Biochemist: The target is a carboxymuconolactone decarboxylase-like domain-containing protein from a Poribacteria bacterium: MTLPKQIEDKIFEIRCMILQRGALDEKTKVLLAIATSVSCYCAHCHGEFKHMARMMGLTPEQIEEAEAIGLRMRERCQNDFWLYRMNDQGGVV

The starting antibody Fv, numbered sequentially along each chain, is: VH: EVKLVESGGGLVKPGGSLKLSCAASGFTDDYPYMSWVRQTADKRLEWVASILSDGTTRYSGSVKGRFTISRDIARNILYLQMSSLRSEDTAMYYCARILLYFFPFDHWGQGTLVTVSS VL: DVVVTQTPLSLPVSLGDQASISCRSSEVDLENYGVNFLEWYLQKPGQSPKLLIYKASNRFPGVPDRFSGSGSGTDFTLKISRVEAEDLGVYYCFDQNYKSLKFGGGTKLEIK

Predicted starting complex, target first:
């Protein structure tokens, strides 16, 4: 087994461990993954986790709320970055 | 090591009932996603039913209203209660784990045979 | 209803040959941004099915690299670059369309 395949297998194991129920249930973790995927501009990840959410019986409304949170966070991060640049010119550490 | 062992199969007449069991061991989580998948004599596979970690169930159209999937979490046993059995329900019934990551059937038992004939 | 069609039904080969198996689904799930949730399973004689490929092209851990999956939309292919004796059996595709969960009819890979 090649080194890239060994790495892929380990990443697969990590992904499975993260999604298993822990302090948060699986549905909560998948909704967080949707919001995160949207905020990070990962359309492929977004599609994957949306499928998982639908297979788990999450409603379109629940999925749309997670998407909205991610979109808002993405827009806020962009605005905060712009504001930080403006303040940095004014002597912010 | 993950192990799935089905039992409860047998010969039953049309219209009858039968309850299958699947003893599960070696899982790292307490609430695995589980399915029943059946294989007919012509070797075709058909998904039958699934149960998620929160107890949400899903059924194929061919069995909805006749079969009930359930589980005993404390004993780690998956059940399939079959009612109003028909000849087309004759199959090898496999218990399978659904891996949450993209929902494949990553572990299968060896199956238990159900024969529905008069 | 989603219909999943596999071809061929039987594929005789010699050991060392390349093999190619097709799977066609009657519907595309456009709401998943084109991500395809098609799987491939192998059932060796006397055994339960085993997972080979998930998400159309991803090898499950432990699956040899001579197995490759490809395709998108409605048309998918499993290729085996050099068939070995342990590869013989019946291959099934499985379509995880959110509307329905359907196996293909199976393809028996056997010696000529």
């Amino acid at each position: 087994m090649t080194l890239p395949k060994q790495i892929e297998d380990k990443i697969f194991e990590i992904r499975c461990m993260i999604l298993q129920r822990g302090a948060l249930d699986e549905k909560t973790k998948v909704l967080l993954a949707i919001a995160t995927s949207v905020s990070c501009y990962c359309a492929h990840c977004h599609g994957e986790f949306k499928h998982m959410a639908r297979m788990m019986g999450l409603t379109p409304e629940q999925i749309e709320e997670a998407e909205a949170i991610g979109l808002r966070m993405r827009e806020r991060c962009q605005n905060d970055f712009w504001l930080y640049r403006m303040n940095d010119q004014g002597g912010v550490v | 090591e993950v192990k799935l062992v089905e039992s409860g199969g047998g010969l039953v007449k049309p219209g009858g009932s039968l309850k299958l069991s699947c003893a599960a061991s070696g899982f790292t989580d307490d609430y695995p996603y589980m399915s029943w998948v059946r294989q007919t004599a012509d070797k075709r596979l058909e998904w039958v039913a699934s149960i998620l970690s929160d107890g949400t169930t899903r059924y194929s159209g061919s069995v909805k209203g006749r079969f009930t999937i359930s589980r005993d979490i404390a004993r780690n046993i998956l059940y399939l209660q079959m009612s109003s059995l028909r000849s087309e329900d004759t199959a090898m019934y496999y218990c399978a784990r659904i891996l949450l990551y993209f929902f494949p059937f990553d572990h299968w038992g060896q199956g238990t045979l159900v024969t529905v004939s008069s | 209803d989603v219909v999943v069609t596999q071809t061929p039904l039987s594929l005789p080969v010699s050991l060392g040959d390349q093999a190619s198996i097709s799977c066609r689904s009657s519907e595309v799930d456009l709401e998943n941004y084109g991500v395809n949730f098609l799987e491939w399973y192998l059932q060796k004689p006397g055994q339960s099915p085993k997972l080979l490929i998930y998400k159309a092209s991803n090898r499950f851990p432990g699956v040899p690299d001579r197995f490759s999956g490809s395709g998108s939309g409605t048309d998918f292919t499993l290729k085996i670059s050099r068939v070995e004796a342990e590869d013989l059996g019946v291959y099934y595709c499985f379509d995880q369309n959110y509307k329905s969960l359907k196996f293909g009819g199976g393809t028996k890979l056997e010696i000529k």

Structural biologist: All structures and outcomes here are computed predictions, not measurements.

Biochemist: Light-chain Tyr33 lies against target His46 and Gly47, and light-chain Leu101 against target Met55. Rate Tyr33 to Asn with Leu101 to Gln as positive, negative or null for affinity.

Structural biologist: Null, by prediction. Asn33 hydrogen-bonds to the target's Ala43 backbone, while Gln101 only grazes Met55. Gains and losses may cancel.

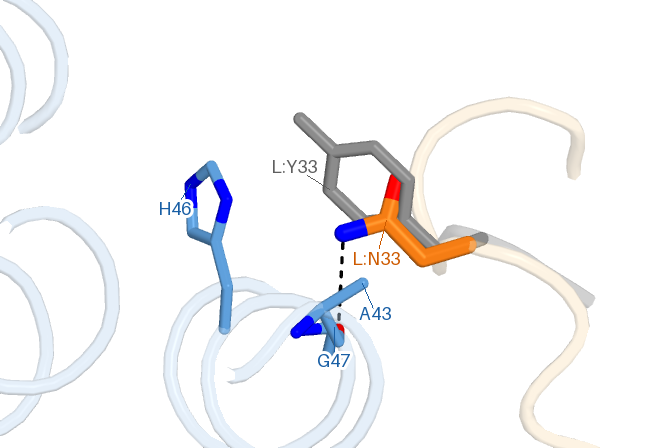
Light-chain Tyr33 to Asn beside target Ala43, His46 and Gly47, with old side chains gray, new ones orange and target residues blue. Here and below, any dashes link polar atoms that lie close in one sampled model; some don't hold up in repeat predictions, and the text doesn't count them.

Biochemist: Heavy-chain Leu99 and Tyr101 in CDR-H3 both touch target Phe12 and Cys16; Tyr101 also reaches Arg15 and Leu19. Do Leu99 to Asp and Tyr101 to Glu leave affinity intact?

Structural biologist: No, predicted affinity drops sharply, and the complex cannot be modelled reliably. Burying two carboxylates against a largely hydrophobic patch is probably too costly.

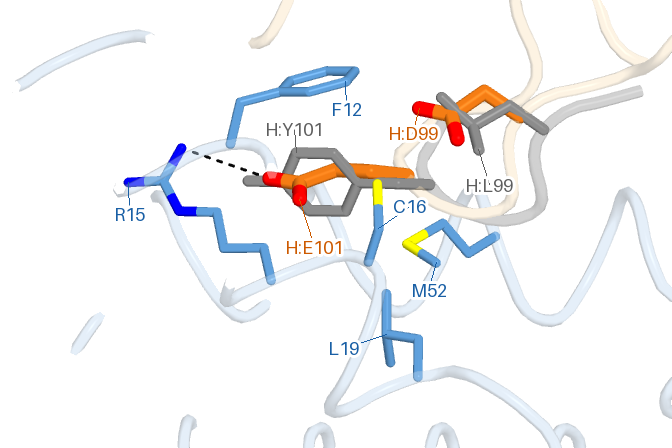
Heavy-chain Leu99 to Asp and Tyr101 to Glu near target Phe12, Arg15 and Cys16.

Biochemist: Light-chain Asn32 hydrogen-bonds to target His51 and Arg54, and light-chain Pro61 touches target Asp9 and Phe12. What consequence do Asn32 to Thr and Pro61 to Tyr have?

Structural biologist: Predicted binding is essentially unchanged. Thr32 rests against target Gly47 and His51, and Tyr61 keeps only Asp9. Those hydrogen bonds seem dispensable.

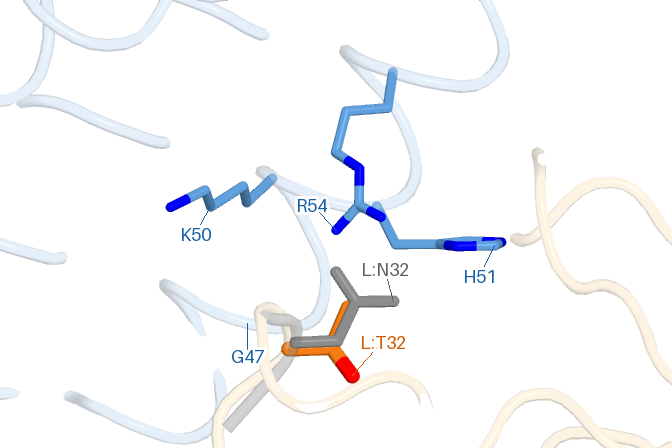
Light-chain Asn32 to Thr near target Gly47, His51 and Arg54.

Biochemist: Heavy-chain Thr28 brushes target Gln20, and light-chain Glu31 forms a salt bridge with target Arg54. Would changing both to Ala strengthen the grip?

Structural biologist: No, modelled binding stays roughly level. The bridge disappears, but light-chain Asp29 still pairs with Arg54, perhaps making it redundant.

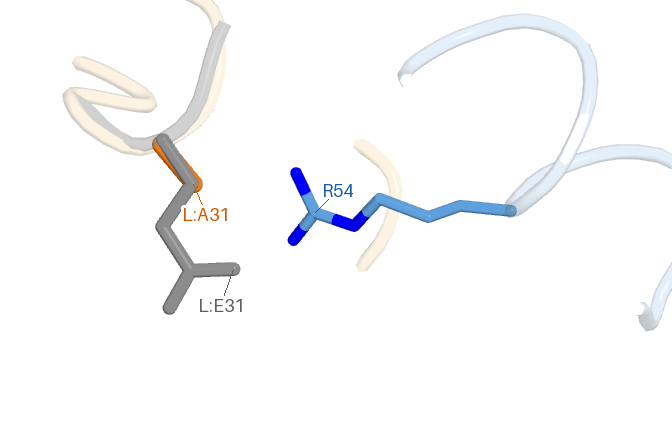
Light-chain Glu31 to Ala beside target Arg54.

Biochemist: Heavy-chain Asp54 pairs with target Lys27, and heavy-chain Tyr101 hydrogen-bonds to target Arg15. Light-chain Phe37 touches target Glu48 and His51, and light-chain Tyr98 target Arg54. Should Asp54 to Tyr, Tyr101 to Met, Phe37 to Gln and Tyr98 to Gln be avoided?

Structural biologist: Not necessarily; together they are predicted to be neutral. The Lys27 bridge and Tyr98 contact go, but Gln37 hydrogen-bonds to His51. Met101 covers the same hydrophobic patch as tyrosine, suggesting that packing matters more than the hydroxyl.

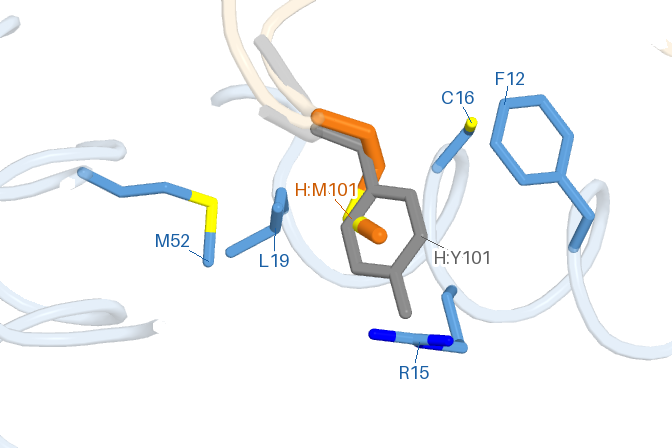
Heavy-chain Tyr101 to Met among target Phe12, Arg15, Cys16 and Leu19.

Biochemist: Heavy-chain Leu100 touches target Leu19, Glu26, Met52 and Met56. How do you rate Leu100 to Arg, with light-chain Tyr33 to Asn beside target His46 and Gly47?

Structural biologist: Positive, by prediction, so this variant becomes the parent sequence. Arg100 forms a salt bridge with Glu26, supplying a countercharge that leucine cannot. Asn33 hydrogen-bonds to His46 and the target's Ala43 backbone. Its earlier neutral showing points toward arginine, though neither change is isolated.

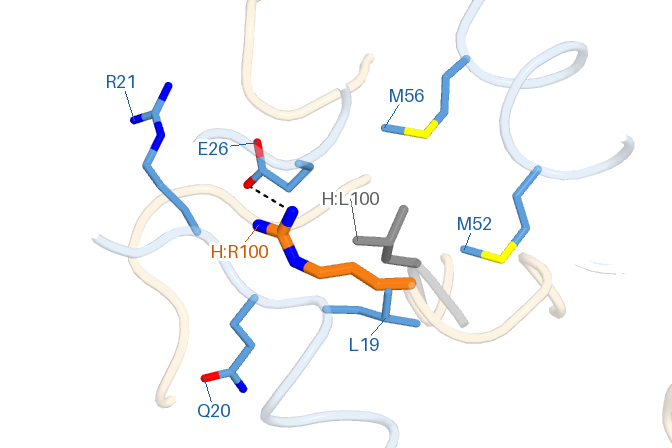
Heavy-chain Leu100 to Arg near target Leu19, Gln20 and Glu26.

Biochemist: Heavy-chain Tyr33 grazes target Glu26 and Met56, heavy-chain Phe103 covers target Met52, Met55 and Met56, and heavy-chain Pro104 has no stable contact. Does affinity survive Tyr33 to His, Phe103 to Leu and Pro104 to Val, plus light-chain Leu101 to Gln beside Met55?

Structural biologist: Predicted affinity actually increases, and all four enter the parent sequence. His33 hydrogen-bonds to Glu26, Leu103 keeps Met52 and Met55, Gln101 keeps Met55, and Val104 stays off the target. Heavy-chain Arg100 gains a hydrogen bond to the target's Leu19 backbone. Better polar pairing around Glu26 may help, but the credit belongs to the group.

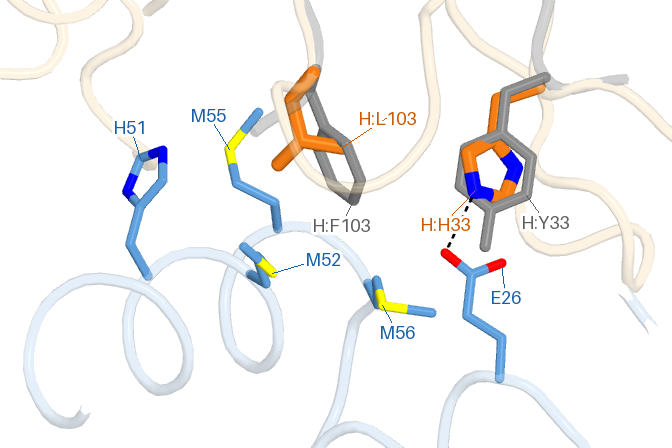
Heavy-chain Tyr33 to His and Phe103 to Leu near target Glu26, Met52 and Met55.

Biochemist: Heavy-chain Arg100 holds target Glu26 and Leu19, while heavy-chain Tyr101 now touches target Arg15, Ile18, Leu19, Phe49 and Met52 and hydrogen-bonds to Glu48. What follows from Arg100 to Tyr and Tyr101 to Leu?

Structural biologist: Predicted binding becomes much weaker. Tyr100 packs widely and bonds to Glu26's backbone, but cannot balance its charge. Leu101 shifts to target Phe12, Arg15 and Cys16. Either the lost bridge or the reduced reach could be responsible.

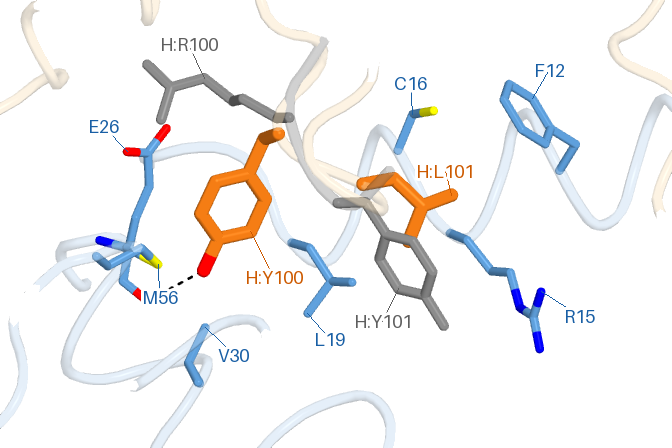
Heavy-chain Arg100 to Tyr and Tyr101 to Leu near target Phe12, Leu19 and Glu26.

Biochemist: Heavy-chain Leu99 touches target Cys16, and heavy-chain Leu103 target Met52 and Met55. Would Phe at both positions tighten the grip?

Structural biologist: No, the modelled grip weakens. Phe99 adds target Phe12 and Phe103 adds target Met56, yet heavy-chain Arg100 loses its backbone hydrogen bond and its contact with target Gln20. The bulkier rings may displace the loop.

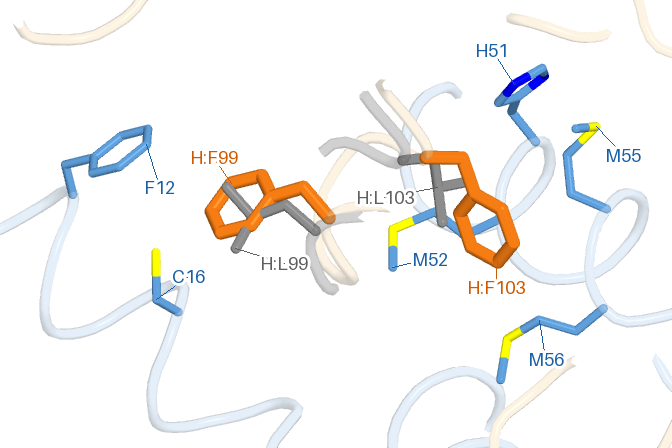
Heavy-chain Leu99 to Phe and Leu103 to Phe near target Phe12, Cys16, Met55 and Met56.

Biochemist: Heavy-chain Thr56 hydrogen-bonds to target Lys27, and heavy-chain Arg58 touches target Met55. Light-chain Asn32 bonds to target Arg54, and light-chain Pro61 meets target Phe12. Should we avoid Thr56 to Tyr, Arg58 to Leu, Asn32 to His and Pro61 to Ile?

Structural biologist: Yes, predicted binding falls steeply. Tyr56 leaves Lys27 for target Met56 and Gly57, Leu58 scarcely reaches Met55, and light-chain Tyr54 loses Phe12. His32 and Ile61 both add contacts, however, so no single cause stands out.

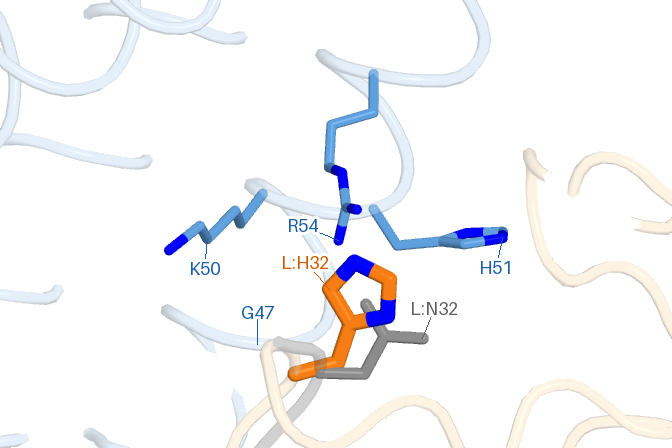
Light-chain Asn32 to His near target Lys50, His51 and Arg54.

Biochemist: Heavy-chain Thr56 bonds to target Lys27, and light-chain Tyr98 lies against target Arg54 and Met55. Are Thr56 to Met and Tyr98 to Asn positive, negative or null?

Structural biologist: Negative, by prediction. Methionine trades the hydrogen bond for packing on target Met56 and Gly57, and Asn98 loses contact. The missing ring may matter, although an earlier variant tolerates Gln there.

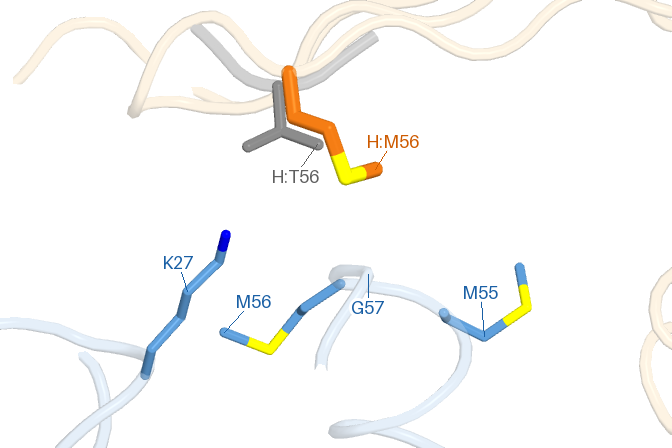
Heavy-chain Thr56 to Met near target Lys27, Met56 and Gly57.

Biochemist: Heavy-chain Leu52 touches target Met56, heavy-chain Asp54 pairs with target Lys27, and heavy-chain Phe102 covers target Phe12, Arg15 and Cys16. Light-chain Gln96 bonds to target His51. Is affinity intact after Leu52 to Lys, Asp54 to Arg, Phe102 to Leu and Gln96 to Ser?

Structural biologist: No, computed affinity drops. Lys52 shifts to target Met55, Arg54 finds no partner, Leu102 retains only Phe12, and Ser96 hardly reaches His51. Shorter side chains and positive charge near Lys27 could both contribute.

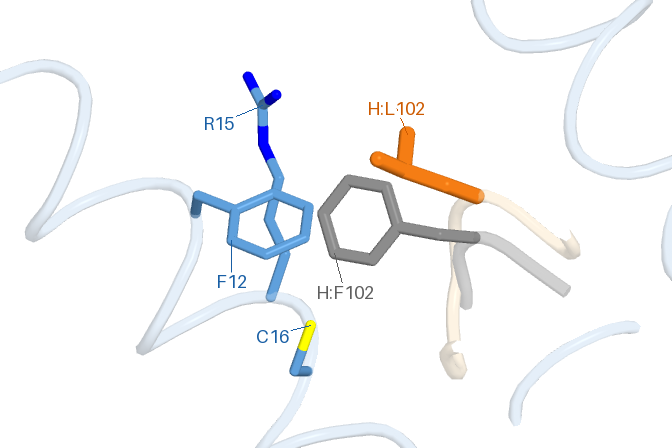
Heavy-chain Phe102 to Leu beside target Phe12, Arg15 and Cys16.

Biochemist: Heavy-chain Arg100 pairs with target Glu26, and light-chain Asp29 with target Arg54. What do Arg100 to Met and Asp29 to Asn do?

Structural biologist: Binding is predicted to become far weaker. Met100 touches only target Met56, and Asn29 loses contact. Both salt bridges vanish, so their costs are inseparable, but this second large loss without Arg100 suggests its charge matters.

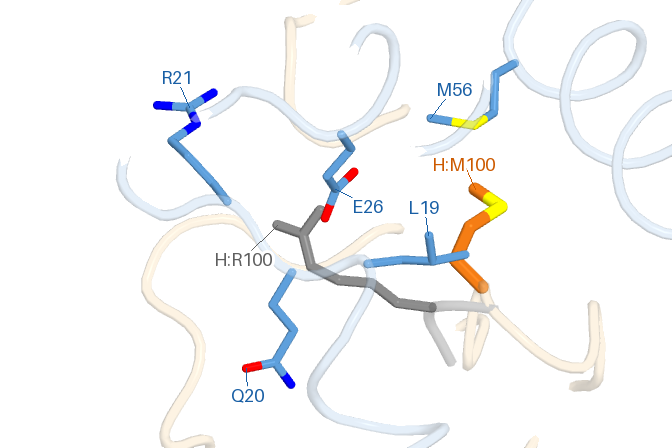
Heavy-chain Arg100 to Met near target Leu19, Glu26 and Met56.

Biochemist: Heavy-chain Asp54 and Thr56 both engage target Lys27. Would Asp54 to Ile and Thr56 to Trp strengthen binding?

Structural biologist: No, predicted binding stays about where it was. Both Lys27 links go, but Trp56 packs against target Met56 and Gly57 and hydrogen-bonds to the Met55 backbone. That bond, absent with Tyr or Met here, may compensate.

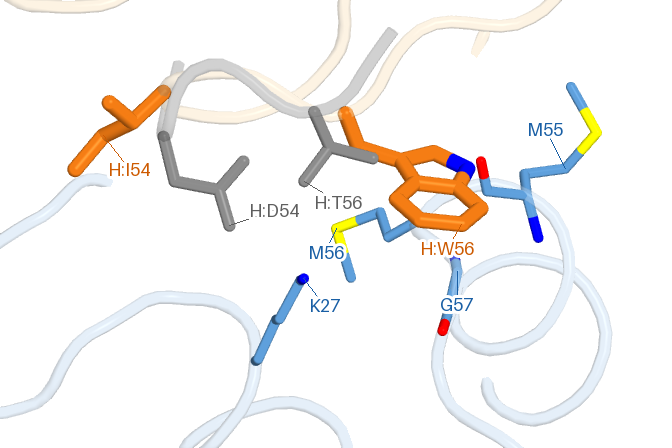
Heavy-chain Asp54 to Ile and Thr56 to Trp near target Lys27, Met55 and Met56.

Biochemist: Light-chain Asn36 has no stable target contact, while light-chain Phe37 touches target Glu48 and His51. Should Asn36 to Asp and Phe37 to Tyr be avoided?

Structural biologist: No, they boost predicted binding and join the parent sequence. Asp36 stays off the target and Tyr37 keeps only His51, so their own contacts don't explain the gain. CDR-L1 may settle differently, since light-chain Glu31 gains target Lys50 and light-chain Val35 gains target Gly47 and Glu48.

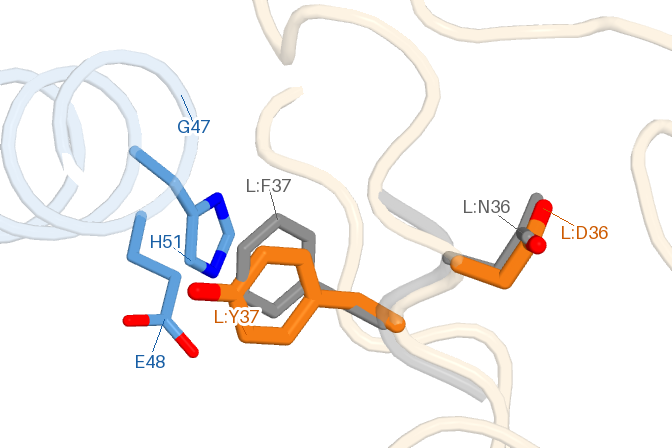
Light-chain Asn36 to Asp and Phe37 to Tyr near target Gly47, Glu48 and His51.

Biochemist: Which design is best overall?

Structural biologist: This last variant, predicted to bind far better than the start, with a confidently modelled interface. It carries heavy-chain His33, Arg100, Leu103 and Val104, and light-chain Asn33, Asp36, Tyr37 and Gln101: VH: EVKLVESGGGLVKPGGSLKLSCAASGFTDDYPHMSWVRQTADKRLEWVASILSDGTTRYSGSVKGRFTISRDIARNILYLQMSSLRSEDTAMYYCARILRYFLVFDHWGQGTLVTVSS VL: DVVVTQTPLSLPVSLGDQASISCRSSEVDLENNGVDYLEWYLQKPGQSPKLLIYKASNRFPGVPDRFSGSGSGTDFTLKISRVEAEDLGVYYCFDQNYKSQKFGGGTKLEIK

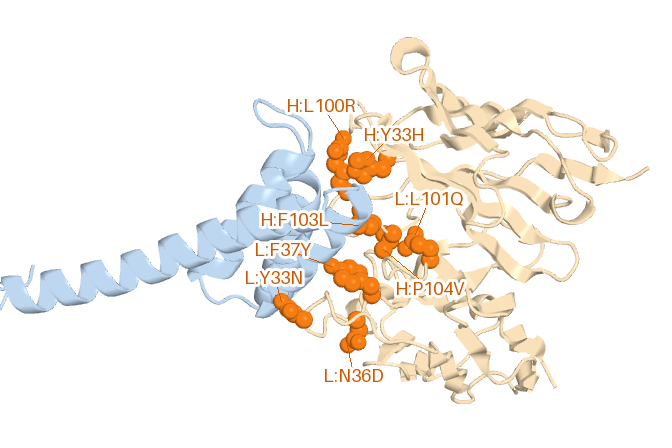
The final complex, with the target pale blue, the binder pale orange and changed side chains as orange spheres.

Biochemist: What does this target want from a binder?

Structural biologist: The predictions favor a hydrophobic CDR-H3 with one well-placed positive charge. Heavy-chain Arg100 pairs with target Glu26, supported by heavy-chain His33. Heavy-chain Tyr101 and Phe102 cover the target patch around Phe12, Arg15, Cys16 and Leu19, while heavy-chain Leu99 meets Cys16 and Leu103 meets Met52 and Met55.

On the light chain, they favor acidic Asp29 and Glu31 facing target Arg54 and Lys50, polar Asn33 at target Ala43 and His46, Tyr98 against target Arg54 and Met55, and the Asp36 and Tyr37 pair near target His51. Links to target Lys27 appear replaceable.

They argue against acids at heavy-chain 99 and 101 together, Phe at both 99 and 103, and uncharged replacements for Arg100. Since every variant combines changes, these preferences for individual positions remain inferences.